Biochemist: The target is pyrrolidone-carboxylate peptidase from the Terrabacteria group.

Target sequence: MKVLVTGFEPFGADSINASWEAVRRLPKRTAGIDIVAKCVPVVFGDAARIVEELIEQERPDAVLCTGVAAGRAQVTPEYVAINHRHARIADNEGFQPCDEPVVAGAPDAYFAAAPVYAMVKACREQGIPAAVSYSAGTYCCNDLFYSVRHFAQQRYPGMLVAFIHVPQCPEQVAKTGEAKPSMEPAMAARALEVMIETLCKDGN

Starting minibinder: HASEEERRKLEKKLVKVVLRYAEIEEELEELQEEAERDDGDDDGEDKREEYEELKKALEEMEEEIAKLIKELRQ

Folding the sequences together gives this model.
Amino acid sequence: MKVLVTGFEPFGADSINASWEAVRRLPKRTAGIDIVAKCVPVVFGDAARIVEELIEQERPDAVLCTGVAAGRAQVTPEYVAINHRHARIADNEGFQPCDEPVVAGAPDAYFAAAPVYAMVKACREQGIPAAVSYSAGTYCCNDLFYSVRHFAQQRYPGMLVAFIHVPQCPEQVAKTGEAKPSMEPAMAARALEVMIETLCKDGN
Amino acid sequence: HASEEERRKLEKKLVKVVLRYAEIEEELEELQEEAERDDGDDDGEDKREEYEELKKALEEMEEEIAKLIKELRQ
Repeated sequence: MKVLVTGFEPFGADSINASWEAVRRLPKRTAGIDIVAKCVPVVFGDAARIVEELIEQERPDAVLCTGVAAGRAQVTPEYVAINHRHARIADNEGFQPCDEPVVAGAPDAYFAAAPVYAMVKACREQGIPAAVSYSAGTYCCNDLFYSVRHFAQQRYPGMLVAFIHVPQCPEQVAKTGEAKPSMEPAMAARALEVMIETLCKDGN
Repeated sequence: HASEEERRKLEKKLVKVVLRYAEIEEELEELQEEAERDDGDDDGEDKREEYEELKKALEEMEEEIAKLIKELRQ
């Protein structure tokens, strides 16, 4: 059993991204499951291209993409990806799509190919705050989620695909002094391990 | 064929609600930042009430999204 897990590079002036901070802490193997970790760029289209290439190289049974969601206090598996790009700020290469599809002519939405409610339940049983989310936004996170889900539907329809948002790291909110929620990267990494185990047990 | 057209209509409605949800989430973040910069007495109470109204709207949208998903999966 092999799972591809991704986190995003830092965005803007940030020096870290909570999603990569969690993913890079994952073991190479857990509960008999091999984990391949990859850091992807905050660039529309490019993150998906990199993940799709890695899927062809690694042939994983599941893909678990992650991103940071400022303002969320819980680890949140996303239920739905939408075929829509609308960026209020440019990505790391200056691209700022406005009201465009992710994949022209493709379905309006995909549901996660993963048991998101079971993943949340398993995290909560381990004392980790988690909830299902119903909007991944319209920026690079949703773009990656939709693109990979669509790619898998076309090429590997049995492949499990999920997107998980994690809270900001405490050090990020400490820099601003704002009263925003945060989660230690080690706790977010434990949540990801629990979710990976849930994917593989439910598939059996 | 009619069930496929009905499915497409439901998917378009789902996308509209998800998009509106994303917009409100950003409005909540902006409102929270404004409240933190402004400790004004009366303005602070008004901003807190607006914040709670937007949070309630998000909860209602989550219910609508869940209902749409249930219909699409039938």

Structural biologist: All structures and binding outcomes here are computational estimates, and none has been measured.

Biochemist: The first candidate changes binder Ile69 to Val. In helix 2, that isoleucine rests against target Tyr79, Phe111 and Tyr134. What happens?

Structural biologist: It underperforms the starting design in silico, so the start remains our template, the design we build on. The binder shifts, and Val69 touches target Tyr79 and Tyr117 but misses Phe111 and Tyr134. Valine may be too short to span that aromatic cluster.

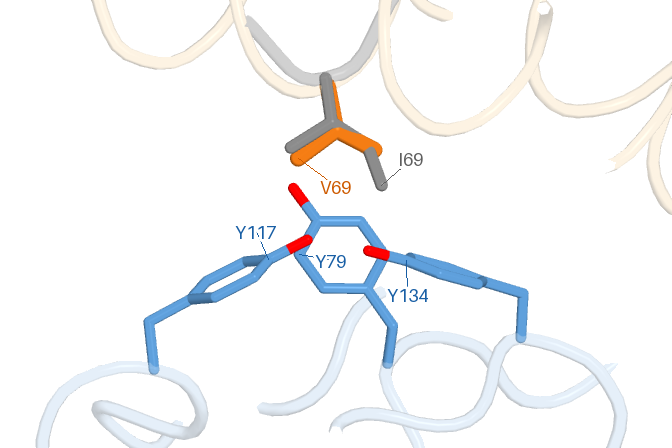
Ile69 to Val near target Tyr79, Tyr117 and Tyr134, with the old binder overlaid on the new pose (old side chain gray, new orange, target residues blue). In every panel, a dashed line is a polar contact in that particular model; the description keeps to bonds found in a majority of the models.

Biochemist: What about Glu62 to Gln, also in helix 2? The glutamate lies against target Tyr134.

Structural biologist: The prediction is essentially unchanged, and the template stays. Gln62 keeps the same contact, which suggests that it doesn't depend on a negative charge.

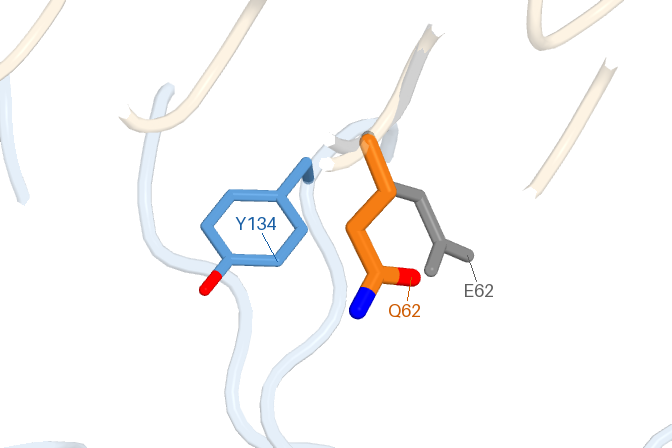
Glu62 to Gln beside target Tyr134.

Biochemist: In helix 1, Val15 touches target Ile82 and Asp108. How does Val15 to Thr fare?

Structural biologist: That mutation is expected to hurt badly, and no reliable pose emerges. Threonine has nearly valine's shape but replaces a methyl with a hydroxyl, which is probably costly to bury against the target's Ile82.

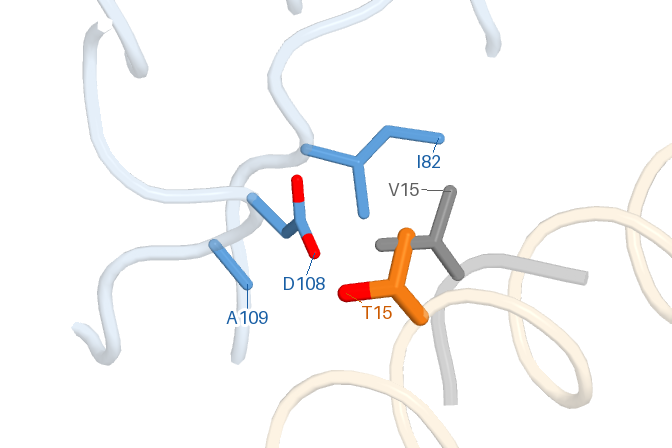
Val15 to Thr with target Ile82, Asp108 and Ala109.

Biochemist: Further along helix 1, Glu25 forms a salt bridge with target Arg72. What does Glu25 to Gln do?

Structural biologist: In silico, it underperforms. Gln25 only grazes target Arg72 and Ser135, and binder Glu36 loses its hydrogen bond to the backbone of target Ala179. The charge pair may help hold this stretch of helix against the target.

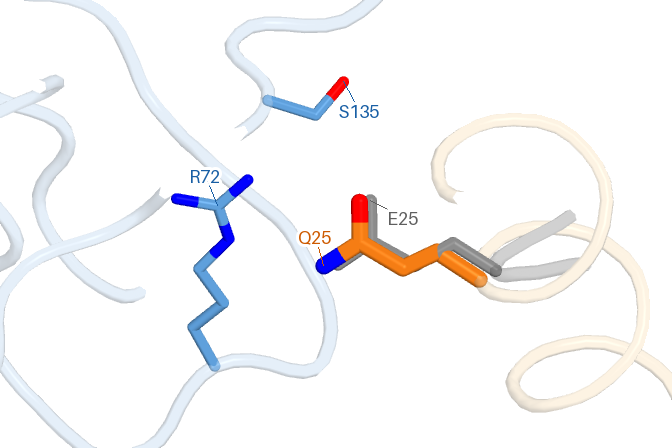
Glu25 to Gln near target Arg72 and Ser135.

Biochemist: And Arg73 to Leu, at the end of helix 2, where the arginine leans on target Phe111?

Structural biologist: It is expected to hurt. The binder can't be placed with confidence, so contacts offer no explanation. Being more hydrophobic is apparently not enough, even beside an aromatic ring.

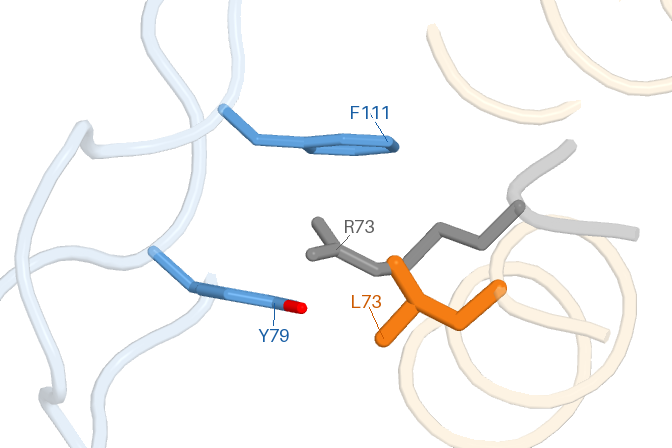
Arg73 to Leu with target Tyr79 and Phe111.

Biochemist: Leu19, in helix 1, sits against target Ile82 and His84. What comes of Leu19 to Phe?

Structural biologist: This candidate outperforms the start in silico and becomes the template. Phe19 keeps target His84, gives up Ile82 and reaches His86 and Thr138. The larger ring plausibly covers more of the histidine-bearing loop.

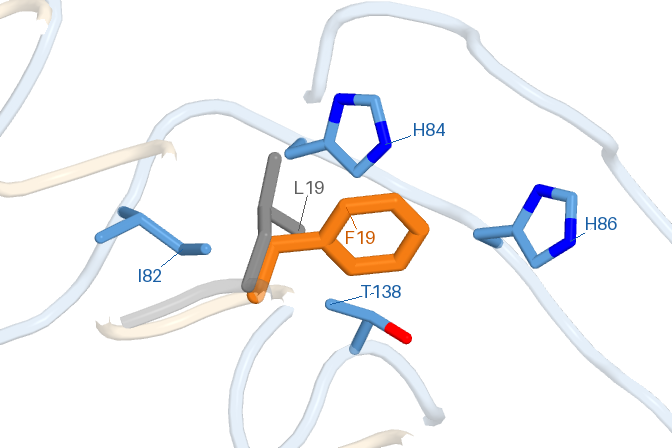
Leu19 to Phe among target Ile82, His84, His86 and Thr138.

Biochemist: Next come Glu11 to Thr, Lys12 to Phe, Leu14 to Ala and Leu72 to Ala together. Glu11 lies near the target's similarly charged Asp108, and Lys12 forms a salt bridge with that aspartate. The leucines, one from each helix, touch target Phe111.

Structural biologist: The set underperforms by a wide margin in silico and yields no trustworthy pose. Trimming both leucines could strip packing from Phe111, and the salt bridge is no longer possible, but no single mutation can be blamed.

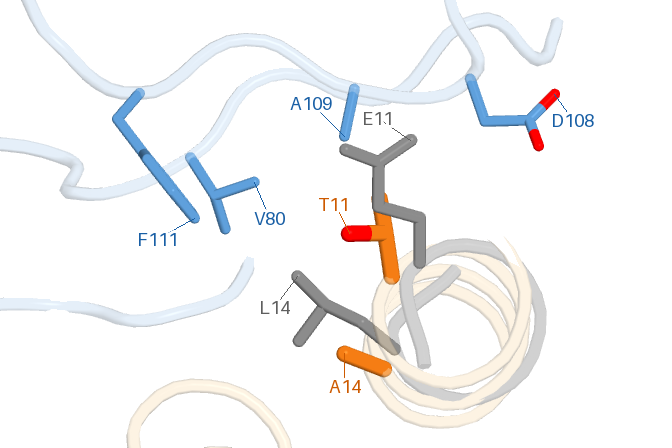
Glu11 to Thr and Leu14 to Ala, overlaid on the template's pose, with target Val80, Asp108, Ala109 and Phe111.

Biochemist: How about Glu11 to Arg, Lys12 to Arg, Glu25 to Phe and Glu26 to Pro, all in helix 1? The first two positions face target Asp108, while Glu25 and Glu26 pair with target Arg72 and Arg88, respectively.

Structural biologist: Together they are expected to hurt severely, and the binder's placement is uncertain. Two acidic partners for the target's arginines disappear, and proline may distort the helix, though these effects can't be separated.

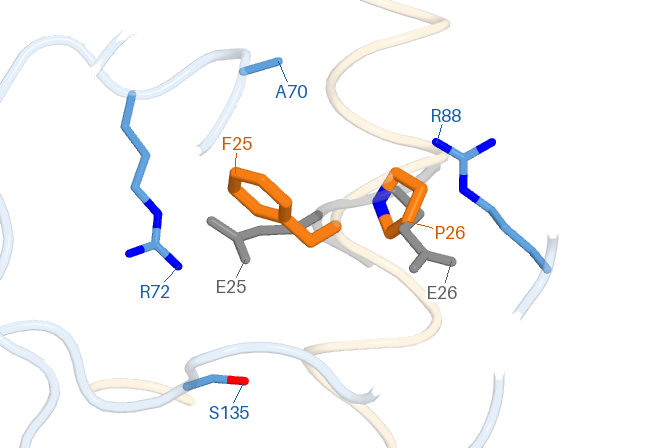
Glu26 to Pro and Glu25 to Phe, overlaid on the template's pose, with target Ala70, Arg72, Arg88 and Ser135.

Biochemist: Glu23, in helix 1, has no consistent contact with the target. Does Glu23 to Lys matter?

Structural biologist: It underperforms heavily in silico. Lys23 just brushes target His86. Elsewhere, binder Lys12 loses its salt bridge to target Asp108, binder Val18 its backbone hydrogen bond to target Ser135, and binder Leu72 its contact with target Phe111. The lysine's own contact doesn't explain those losses.

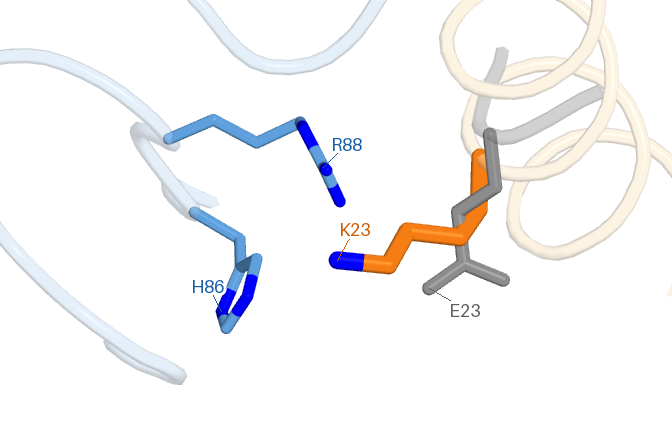
Glu23 to Lys near target His86 and Arg88.

Biochemist: Back at binder position 19, phenylalanine touches target His84, His86 and Thr138. What about Phe19 to Ile?

Structural biologist: That is expected to help, and Ile19 goes into the template. It nestles against target Ile82 and His84, the same partners leucine had, so contacts alone don't explain why it comes out ahead of both predecessors. Its branching may simply fit this surface better.

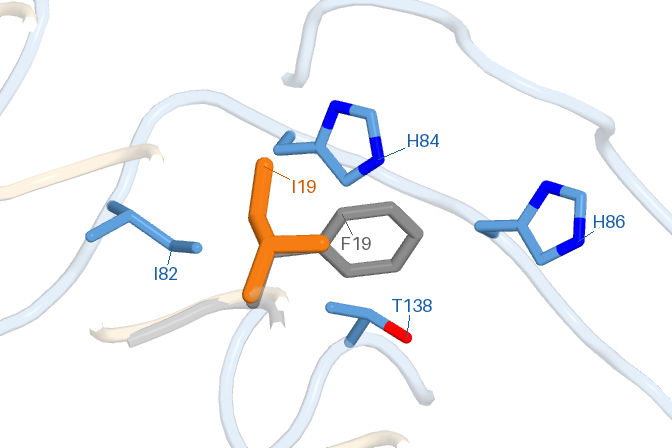
Phe19 to Ile among target Ile82, His84, His86 and Thr138.

Biochemist: Binder Glu62 still lies against target Tyr134. How does Glu62 to Trp compare?

Structural biologist: It underperforms the new template in silico. Trp62 touches target Ser133 as well as Tyr134, but helix 1 loses three links: Leu14 to target Phe111, Ile19 to target Ile82, and Val18's backbone hydrogen bond to target Ser135. In this setting, the bulky ring may nudge that helix out of place.

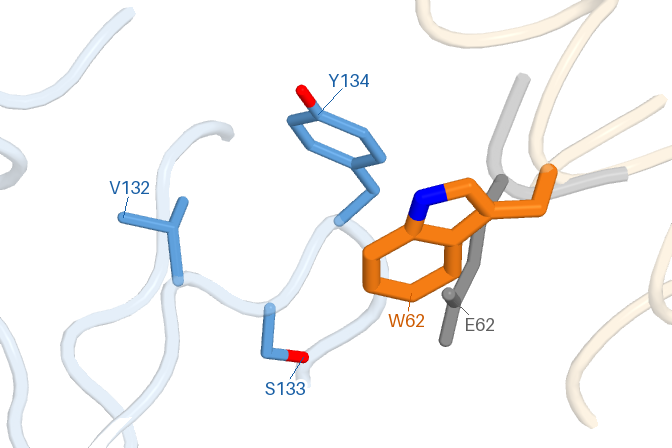
Glu62 to Trp with target Val132, Ser133 and Tyr134.

Biochemist: Suppose we change Val15 to His, where the valine meets target Ile82 and Asp108?

Structural biologist: The mutation is expected to hurt. His15 keeps both partners, adds target Asn83 and His84, and hydrogen-bonds to the Asn83 backbone, while binder Lys12 loses its salt bridge. Taken with threonine, this suggests that a compact nonpolar group matters more here than extra contacts.

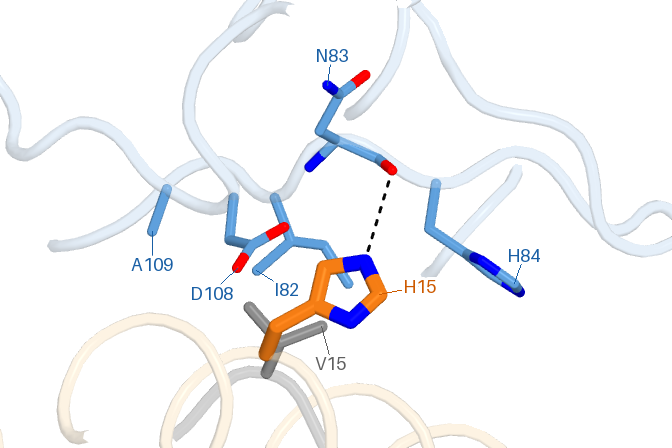
Val15 to His with target Ile82, Asn83, His84, Asp108 and Ala109.

Biochemist: And Glu64 to Gln? That helix 2 glutamate makes no lasting contact with the target.

Structural biologist: It comes out about level in silico, so the template keeps Glu64. Glutamine doesn't engage the target either, which is presumably why the charge matters little.

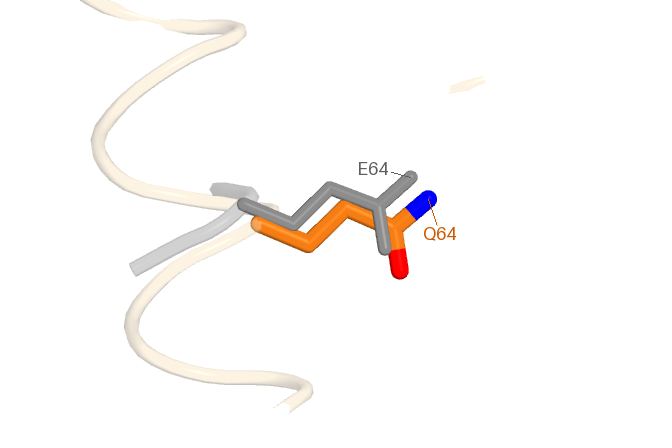
Glu64 to Gln, with no target residue close enough to draw.

Biochemist: Now take Glu23 to Lys, Glu26 to Asn, Glu36 to Lys and Glu62 to Trp. In the template, Glu23 grazes target Arg88, and Glu26 forms a salt bridge with it. Glu36 presses against the target's like-charged Glu178 and hydrogen-bonds to its Ala179 backbone, while Glu62 touches target Tyr134.

Structural biologist: The combination outperforms the template in silico, and all four mutations are kept. In a shifted pose, Lys23 rests on target His84, while Asn26 meets target His86 and hydrogen-bonds to Thr138. Lys36 has no regular partner, and Trp62 covers target Ser133 and Tyr134. Binder Glu11, Val15 and Val18 gain target Phe111, Ala109 and Val80, respectively. Val15 leaves target Ile82, and both the attraction and the repulsion at target Asp108 disappear.

Lys23 and Trp62 each underperform as single mutations, so their effects seem to depend on context. The new pose may accommodate them, and relief from like-charge repulsion could contribute, but no one mutation earns the credit.

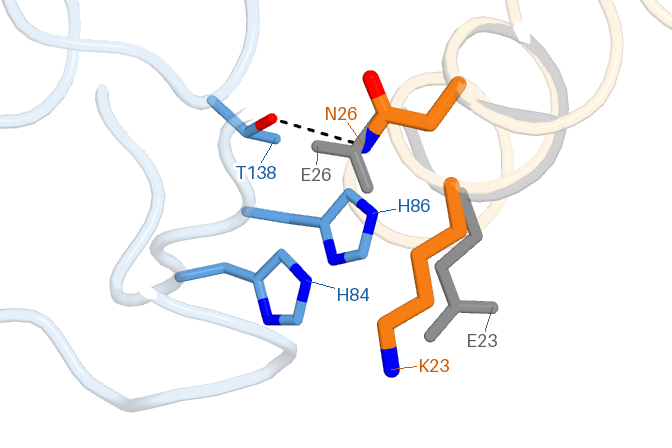
Glu26 to Asn and Glu23 to Lys near target His84, His86 and Thr138, with the old binder overlaid on the new pose.

Biochemist: Tyr21, in the middle of helix 1, touches target Ser135. What follows from Tyr21 to Pro?

Structural biologist: It is expected to hurt greatly, so the template stands. No dependable pose is found. Proline removes the aromatic ring and can't donate a backbone hydrogen bond, so it probably disrupts the helix that carries much of the interface.

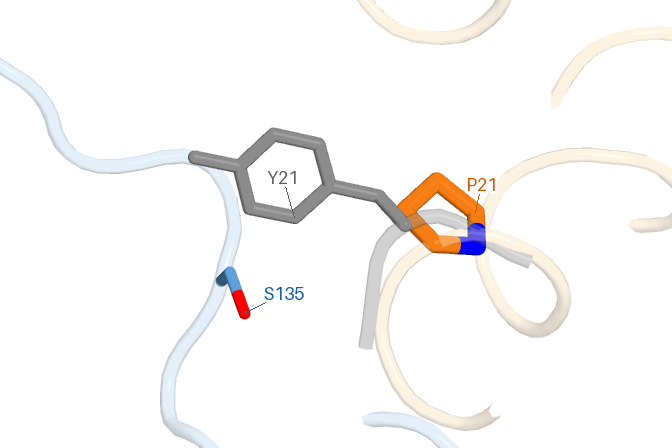
Tyr21 to Pro beside target Ser135.

Biochemist: Which design comes out best overall?

Structural biologist: The one carrying Leu19 to Ile, Glu23 to Lys, Glu26 to Asn, Glu36 to Lys and Glu62 to Trp. It far outperforms the start in silico, and its interface is predicted with confidence.

Final sequence: HASEEERRKLEKKLVKVVIRYAKIENELEELQEEAKRDDGDDDGEDKREEYEELKKALEEMWEEIAKLIKELRQ

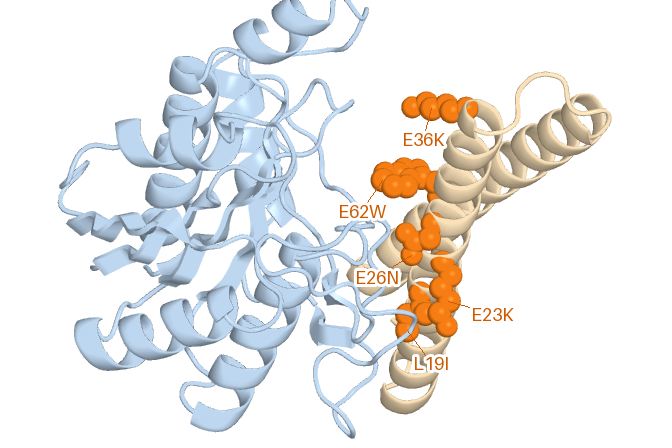
The whole final complex, with the target pale blue, the binder pale orange and side chains that differ from the start as orange spheres.

Biochemist: So what does this target want from a binder?

Structural biologist: The predictions favor a nonpolar face on helix 1, with Leu14, Val15, Val18 and Ile19 against the target's strand residues Phe111, Ala109, Val80 and Ile82. Of the residues tried, valine does best at 15 and isoleucine at 19. Further along, more polar side chains meet the target's loops: binder Tyr21 and Glu25 at Ser135, Lys23 at His84, Asn26 at His86 and Thr138, and Glu29 in a salt bridge with Arg88.

On helix 2, they favor hydrophobic packing against the target's tyrosines. Binder Trp62, Ile65, Ala66 and Ile69 gather around Tyr134, Ile69 also reaches Tyr79 and Tyr117, and Arg73 leans on Tyr117. Lys23 and Trp62 are favored only as part of the set with Asn26 and Lys36.

The predictions argue against polar residues at binder position 15, a shorter side chain at 69, neutralizing Glu25, leucine at 73 and proline within helix 1.